The target is a putative quinol monooxygenase from Acinetobacter, possibly just one domain of it. The site combines a helical stretch near its C-terminus with neighboring strands and loops.

Target sequence: MNNIYIIATMHFLDVNKDELHRELSSIVELSRAESGNIRYDLHQDQLNKNSFVFYEVWEDETTLNTHKTSQHFQDFFAFVNKHATDVTIKNLSLFEL

Starting antibody Fv: VH: EVQLVESGGGLVQPGGSLRLSCATSGYDSDDYRTHWVRQAPGKGLEWVASILPSNGNTNYNQRFKGRFTISLDKSKRTAYLQMNSLRAEDTAVYYCASDDDLAFEYWGQGTLVTVSS VL: DIQMTQSPSSLSASVGDRVTITCRASQSIELLFIEILHWYQQKPGKAPKVLISYPDPLQSGVPSRFSGSGSGTDFTLTISSLQPEDFATYYCQHQYLLRFTFGQGTKVEIK

Modelled complex:
Amino acid sequence: MNNIYIIATMHFLDVNKDELHRELSSIVELSRAESGNIRYDLHQDQLNKNSFVFYEVWEDETTLNTHKTSQHFQDFFAFVNKHATDVTIKNLSLFEL
Amino acid sequence: EVQLVESGGGLVQPGGSLRLSCATSGYDSDDYRTHWVRQAPGKGLEWVASILPSNGNTNYNQRFKGRFTISLDKSKRTAYLQMNSLRAEDTAVYYCASDDDLAFEYWGQGTLVTVSS
Amino acid sequence: DIQMTQSPSSLSASVGDRVTITCRASQSIELLFIEILHWYQQKPGKAPKVLISYPDPLQSGVPSRFSGSGSGTDFTLTISSLQPEDFATYYCQHQYLLRFTFGQGTKVEIK
């Protein structure tokens, strides 16, 4: 099983709250609808309300590549590129004990 | 027709101040950042600062340590670069440019700032 | 901050030559699986002009002899058959979030 595990952390500053919510809702809903998406969870930092964490699980590299070329991902990238002040991506392996 | 026109360059003594203007026209500027980029004589391009008109957010090249301030008057469609505590190494042509969310697509002609005693 | 280093600093070539200019980032410039790196041409006394805007390849009106490639930290601009009007200085420029950095430039002289 070659599942792909990703944590993406993003910080936004001075973005309209309703606009941010709409953009975040859109990327979550559309990503969850993709064939090959296993998990797509959005979390908000409890202390810094402008910080968000995505936890993503994809079936394989092919399904992740399809996600990267999707219109909803490109639209979300444009929003992040315009408004984010920090973005961190971690690619993870399942640590089996 | 998209146009960006810089003005306000000139000769100034070290330690002096100068305000540059960038008048823009010909497109909806709310979605596009306005940038200042400078070029010292015989040298390369150096990004200075940007402002996003829709929310007024500014960003700066850290090298200028708060000496330069970018601002915008939306009613005049004009961005400004306030330069304080000027030094000889600030001598450059100063361009304004506008991005299209990726590249700096539109550029002005540049305005020369000379810092000399 | 990410530094962009261009190579060579200058070159001389004949009309018809293939010219390659490199731009190396001090670390990866990938943001959300997308790399934003642009190439500009600047002729003497003029403002820079966009040639190539990644991820979108050629800009409108740019001759097809210009092409860009690369990923990670290493990027190239290629001019497949140098023309007299290609005498200029070329800059790479990256964007990472709200930070923008130009390479130091590569001057192309026609023999």

H: and L: mark heavy- and light-chain residues, numbered sequentially along each chain; unprefixed residues are the target's. All structures and outcomes come from comparing computed models, and none is measured. Each mutant is judged against the baseline, the best design so far. The starting Fv has no reliably predicted binding pose.

The first mutant, L:Phe33→Leu/L:Tyr96→Phe, ranks worse. It removes an aromatic ring from CDR-L1 and a hydroxyl from CDR-L3, but neither version docks convincingly, so contacts cannot say which matters.

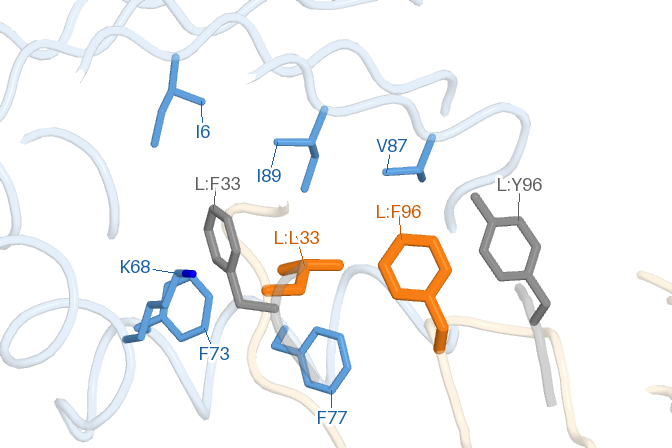
L:Phe33→Leu/L:Tyr96→Phe near Phe73, Phe77 and Val87, with old side chains in gray, new ones in orange and target residues in blue. Dashes in these pictures mark polar contacts in a single prediction; some don't hold up in repeat predictions, and the text doesn't count them.

L:Tyr96→Phe/L:Leu97→Phe is disfavored by the calculation. Adjacent phenylalanines make CDR-L3 more hydrophobic, yet the pose remains uncertain and the start stays the baseline.

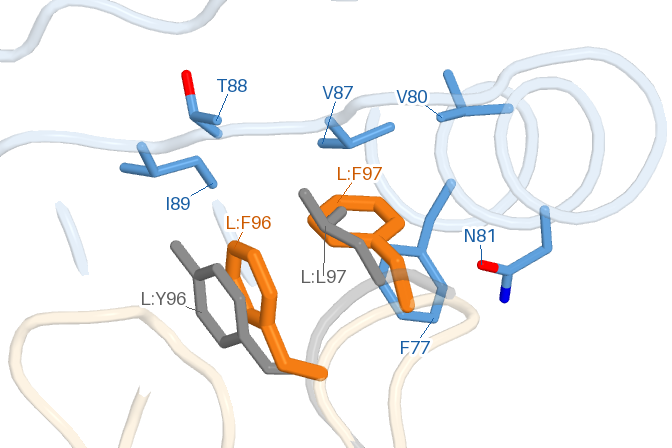
L:Tyr96→Phe/L:Leu97→Phe near Val80, Asn81 and Val87, with the old binder laid onto the new pose.

H:Asn57→Val/L:Ile36→Val ranks about the same. Putting small branched side chains in CDR-H2 and CDR-L1 yields no dependable interface, so the baseline is kept.

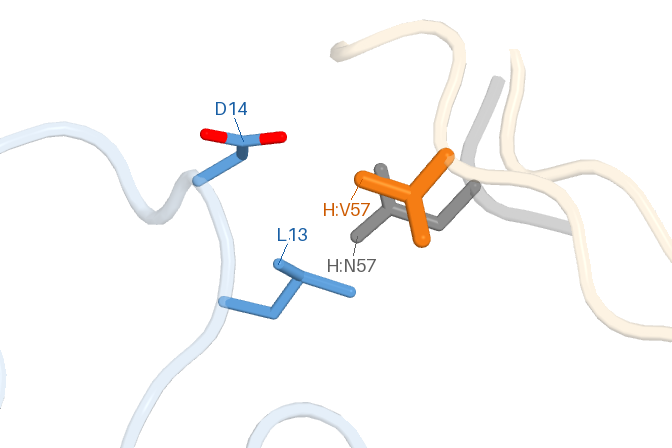
H:Asn57→Val with Leu13 and Asp14.

H:Asn55→Leu/L:Ile34→Leu is a predicted loss. CDR-H2 gives up an amide and a CDR-L1 side chain changes its branching, again with no trustworthy pose to explain the result.

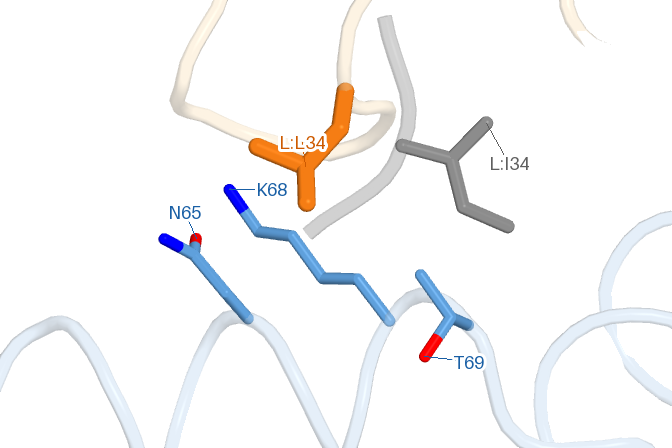
L:Ile34→Leu near Asn65, Lys68 and Thr69, with the old binder laid onto the new pose.

H:Leu52→Ile/L:Phe33→Trp is a large predicted gain and becomes the baseline. A defined pose appears, with L:Trp33 nestled against Ile6, Phe73, Ile89 and Lys68. The broad indole suits these hydrophobic side chains and the aliphatic stem of a lysine. H:Ile52, in CDR-H2, only grazes Lys82, so tryptophan is the likelier contributor, though the swaps arrive together.

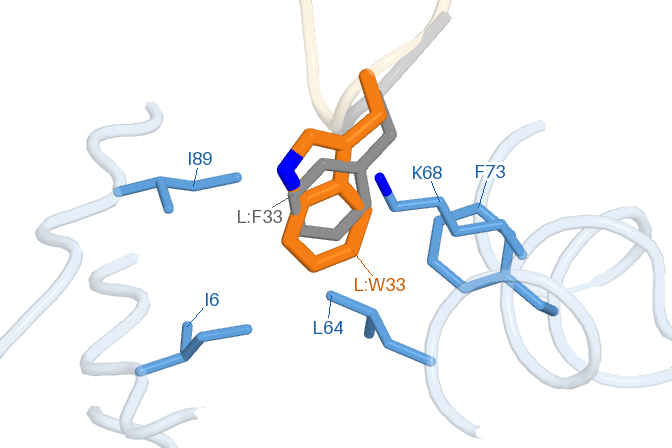
L:Phe33→Trp with Ile6, Leu64, Lys68, Phe73 and Ile89.

L:Trp33→Gly/L:Gln95→Ala is expected to reduce affinity sharply. Glycine has nothing to replace the indole's packing, and alanine cannot make the hydrogen bond from L:Gln95, in CDR-L3, to Asn81. The model no longer places the antibody reliably.

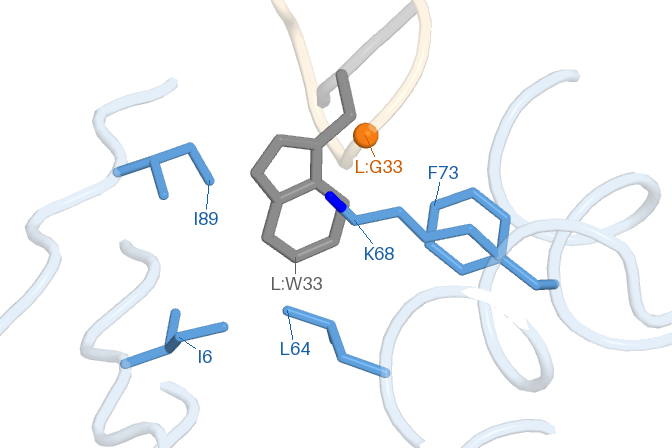
L:Trp33→Gly with Ile6, Lys68, Phe73 and Ile89.

H:Tyr32→Leu/L:Leu97→Phe ranks far worse, and the pose is lost here too. L:Leu97 lies along Ala84, Thr85, Asp86 and Val87, where a rigid ring may fit poorly. H:Tyr32, in CDR-H1, has no consistent target contact but could support its own loop.

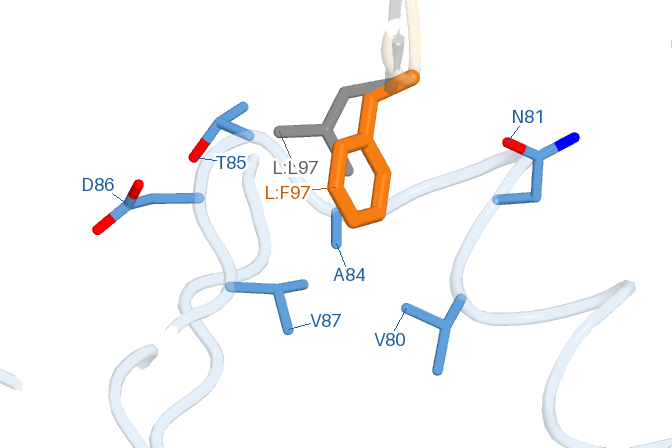
L:Leu97→Phe near Ala84, Thr85, Asp86 and Val87, with the mutant laid onto the earlier pose.

L:Ile34→Val/L:Leu97→Phe is computed to be strongly unfavorable. L:Ile34 rests on Phe77, valine offers that ring less surface, and docking becomes uncertain. Phenylalanine at L:97 has now appeared in three losing mutants, which is suggestive, although it always has a partner swap.

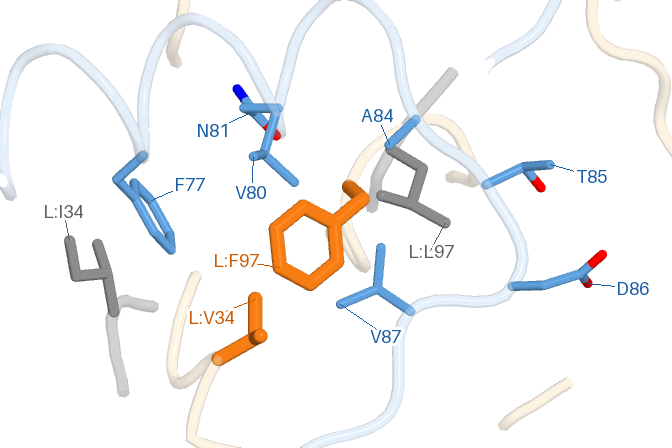
L:Ile34→Val/L:Leu97→Phe with Phe77, Val80, Asn81 and Val87.

H:Asn57→Ala/L:Ile36→Val brings a large predicted loss. H:Asn57 only brushes Leu13 and Asp14, whereas L:Ile36 also leans on Phe77, so thinner packing there may be why the pose dissolves. The earlier neutral result with L:Val36 comes from a design with no settled pose to lose.

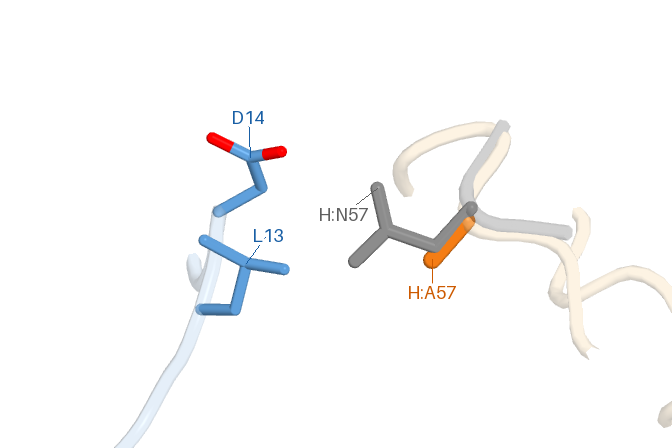
H:Asn57→Ala near Leu13 and Asp14, with the mutant laid onto the earlier pose.

L:Glu30→Ser/L:Leu98→Arg is favored by the calculation, and both swaps carry forward. CDR-L1 position 30 stays clear of the target either way. In CDR-L3, L:Leu98 skims Asn81, Lys82, Ala84 and Thr85, while arginine lies against Lys82. Two positive residues may seem a poor match, but their long stems can pack, and arginine can donate hydrogen bonds to exposed carbonyls at a helix end.

Nearby, L:Tyr96 gains a hydrogen bond to the Val87 backbone, L:Leu31 reaches Asn81, and L:Leu32 trades Val87 and Ile89 for Phe73. The benefit may lie in this wider reseating.

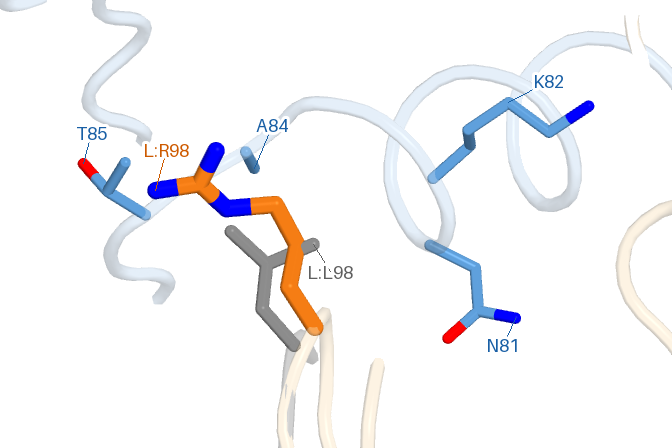
L:Leu98→Arg with Asn81, Lys82, Ala84 and Thr85.

L:Leu32→Val/L:Trp33→Phe is expected to reduce affinity. L:Leu32 spans Met10, Phe73, Phe77 and Val80, but valine hardly reaches Phe77. L:Phe33 keeps Phe73 and picks up Phe77 and a backbone hydrogen bond to Asn81, while giving up Ile6, Lys68 and Ile89. L:Leu31 loses packing too. Despite new CDR-L3 contacts, the smaller pair apparently covers the hydrophobic patch less well.

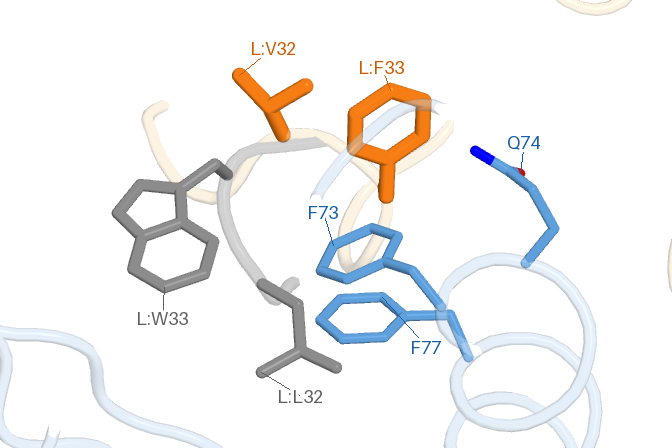
L:Leu32→Val/L:Trp33→Phe near Phe73, Gln74 and Phe77, with the old binder laid onto the new pose.

H:Asp101→Ala/L:Leu32→Tyr ranks worse. Tyrosine leaves Val80, reaches Ala8 and Ile89, and hydrogen-bonds to Glu56. In CDR-H3, alanine keeps the Ala78 contact and adds Lys82, but offers that lysine no counter-charge. L:Tyr96 also loses its bond to Val87, and L:Leu31 its contact with Asn81. Extra contacts in one place may not repay disruption in another.

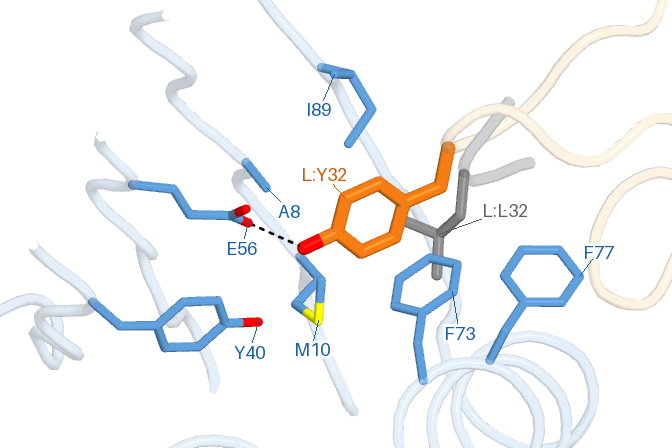
L:Leu32→Tyr with Ala8, Met10, Glu56, Phe73, Phe77 and Ile89.

H:Ile52→Leu/H:Asn57→Tyr is expected to enhance affinity and becomes the baseline. Position 52 returns to its starting leucine and remains marginal to Lys82, so the pose does not depend on isoleucine here. H:Asn57, by now hydrogen-bonded to the Asp14 backbone, gives way to a ring long enough to cover Leu13, Asp14 and Thr85. L:Leu97 releases Thr85, and H:Asp101 forms a salt bridge with Lys82. Broader coverage and charge pairing could both contribute.

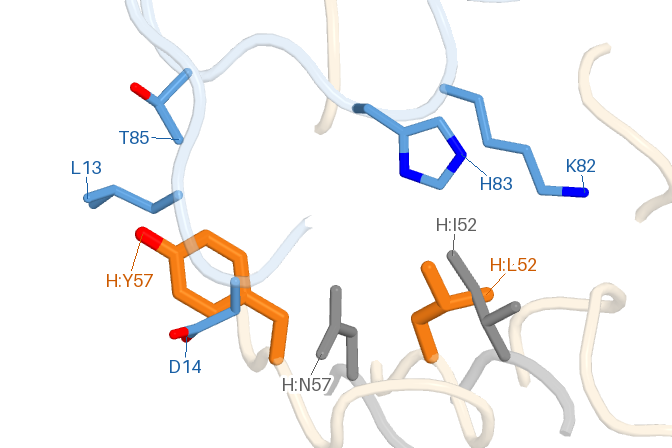
H:Ile52→Leu/H:Asn57→Tyr with Leu13, Asp14, Lys82, His83 and Thr85.

H:Ser54→Glu/L:Gln95→Ala is computed to be unfavorable. H:Ser54, in CDR-H2, has no lasting contact; glutamate pairs with Lys82 but also approaches Glu19, where repulsion may offset the salt bridge. Position L:95 only brushes Asn81 with either side chain. Some light-chain packing is added, but H:Tyr57 loses Leu13 and L:Tyr96 its bond to Val87.

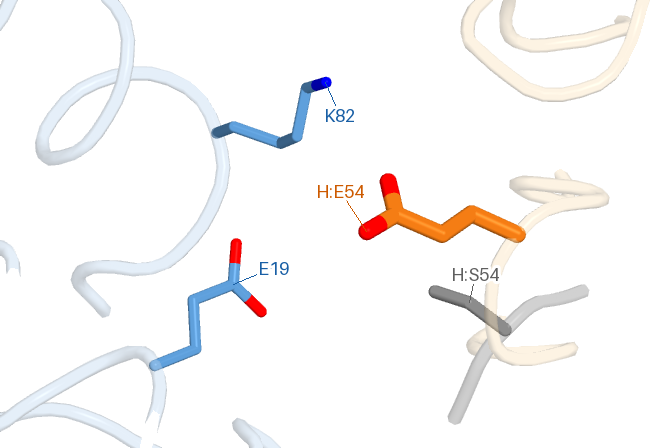
H:Ser54→Glu with Glu19 and Lys82.

H:Leu52→Ile/L:Pro57→Ser is strongly disfavored by the calculation. Isoleucine packs more closely on Lys82, and CDR-L2 position 57 has no stable target contact before or after. H:Asp101 loses its backbone hydrogen bond to Asn81, but other contacts form, so the interface changes hardly explain a drop this large. Since earlier baselines carry H:Ile52, loss of proline's hold on loop shape is a reasonable suspect.

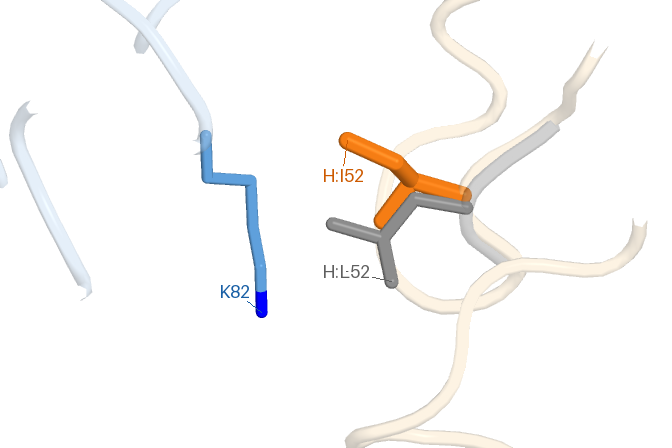
H:Leu52→Ile beside Lys82, with the old binder laid onto the new pose.

H:Asp28→Thr/L:Tyr96→Lys is a predicted loss. CDR-H1 position 28 makes no steady contact either way. L:Lys96 merely grazes Asn81 and does not replace tyrosine's hydrogen bond to the Val87 backbone. The H:Asp101 backbone bond to Asn81 also goes, and new contacts from L:Leu32 and L:Leu97 apparently fail to compensate.

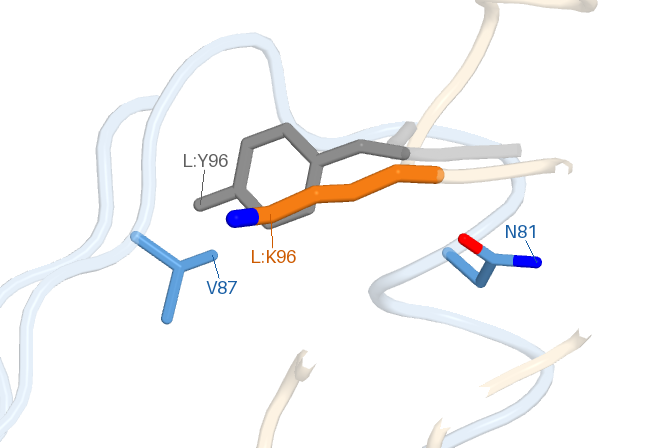
L:Tyr96→Lys with Asn81 and Val87.

H:Tyr57→Val/L:Gln95→Ala comes out about even in the calculation, leaving the baseline in place. Valine keeps Asp14 but not Leu13 or Thr85, and L:95 stays peripheral to Asn81. L:Leu32 exchanges Phe73 for Val87, and the hydrogen bonds from H:Asp101 to Asn81 and L:Tyr96 to Val87 disappear. The contacts do not explain the tie, which cautions against treating either bond, H:Tyr57 or L:Gln95 as indispensable.

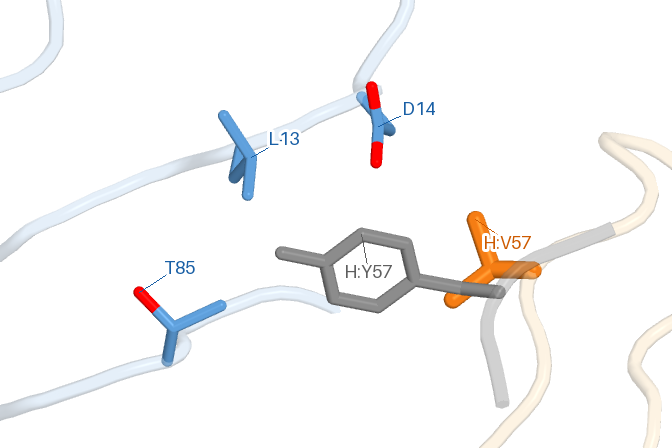
H:Tyr57→Val with Leu13, Asp14 and Thr85.

The best design overall carries H:Asn57→Tyr/L:Glu30→Ser/L:Phe33→Trp/L:Leu98→Arg. It ranks far better than the start, and its interface is predicted with confidence.

Final sequence: VH: EVQLVESGGGLVQPGGSLRLSCATSGYDSDDYRTHWVRQAPGKGLEWVASILPSNGYTNYNQRFKGRFTISLDKSKRTAYLQMNSLRAEDTAVYYCASDDDLAFEYWGQGTLVTVSS VL: DIQMTQSPSSLSASVGDRVTITCRASQSISLLWIEILHWYQQKPGKAPKVLISYPDPLQSGVPSRFSGSGSGTDFTLTISSLQPEDFATYYCQHQYLRRFTFGQGTKVEIK

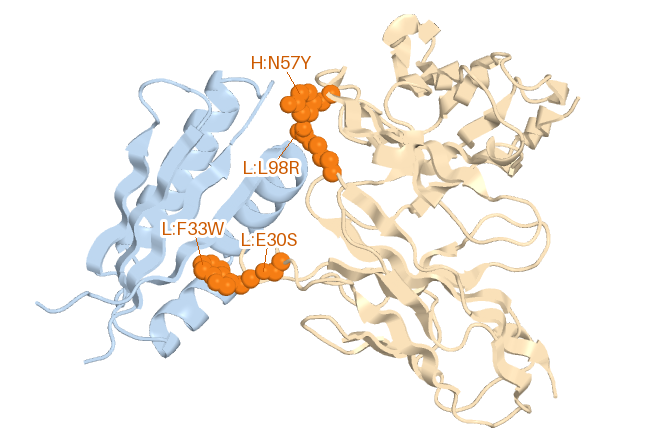
The final complex, with the target in pale blue, the binder in pale orange and side chains that differ from the start as orange spheres.

For this target, the predictions favor a hydrophobic CDR-L1 with polar contacts around it. Tryptophan at L:33 covers Ile6, Lys68, Phe73 and Ile89, while leucines at L:31 and L:32 and isoleucines at L:34 and L:36 gather around Phe77. In CDR-L3, the models favor tyrosine at L:96 bonding to the Val87 backbone, leucine at L:97 against Ala84 and Asp86, and arginine at L:98, which in the final model hydrogen-bonds to the Lys82 and His83 backbone.

On the heavy chain, H:Asp31 and H:Asp101 supply negative charge for Lys82, and H:Asn55 hydrogen-bonds to the Asp14 backbone. Tyrosine fits beside it at H:57, though that position looks more forgiving.

The predictions argue against shrinking the CDR-L1 hydrophobes, putting aromatics at L:32 or L:97, placing an acid near Glu19, and replacing L:Tyr96 or L:Pro57. Because every mutant pairs two swaps, each single-position preference remains an inference.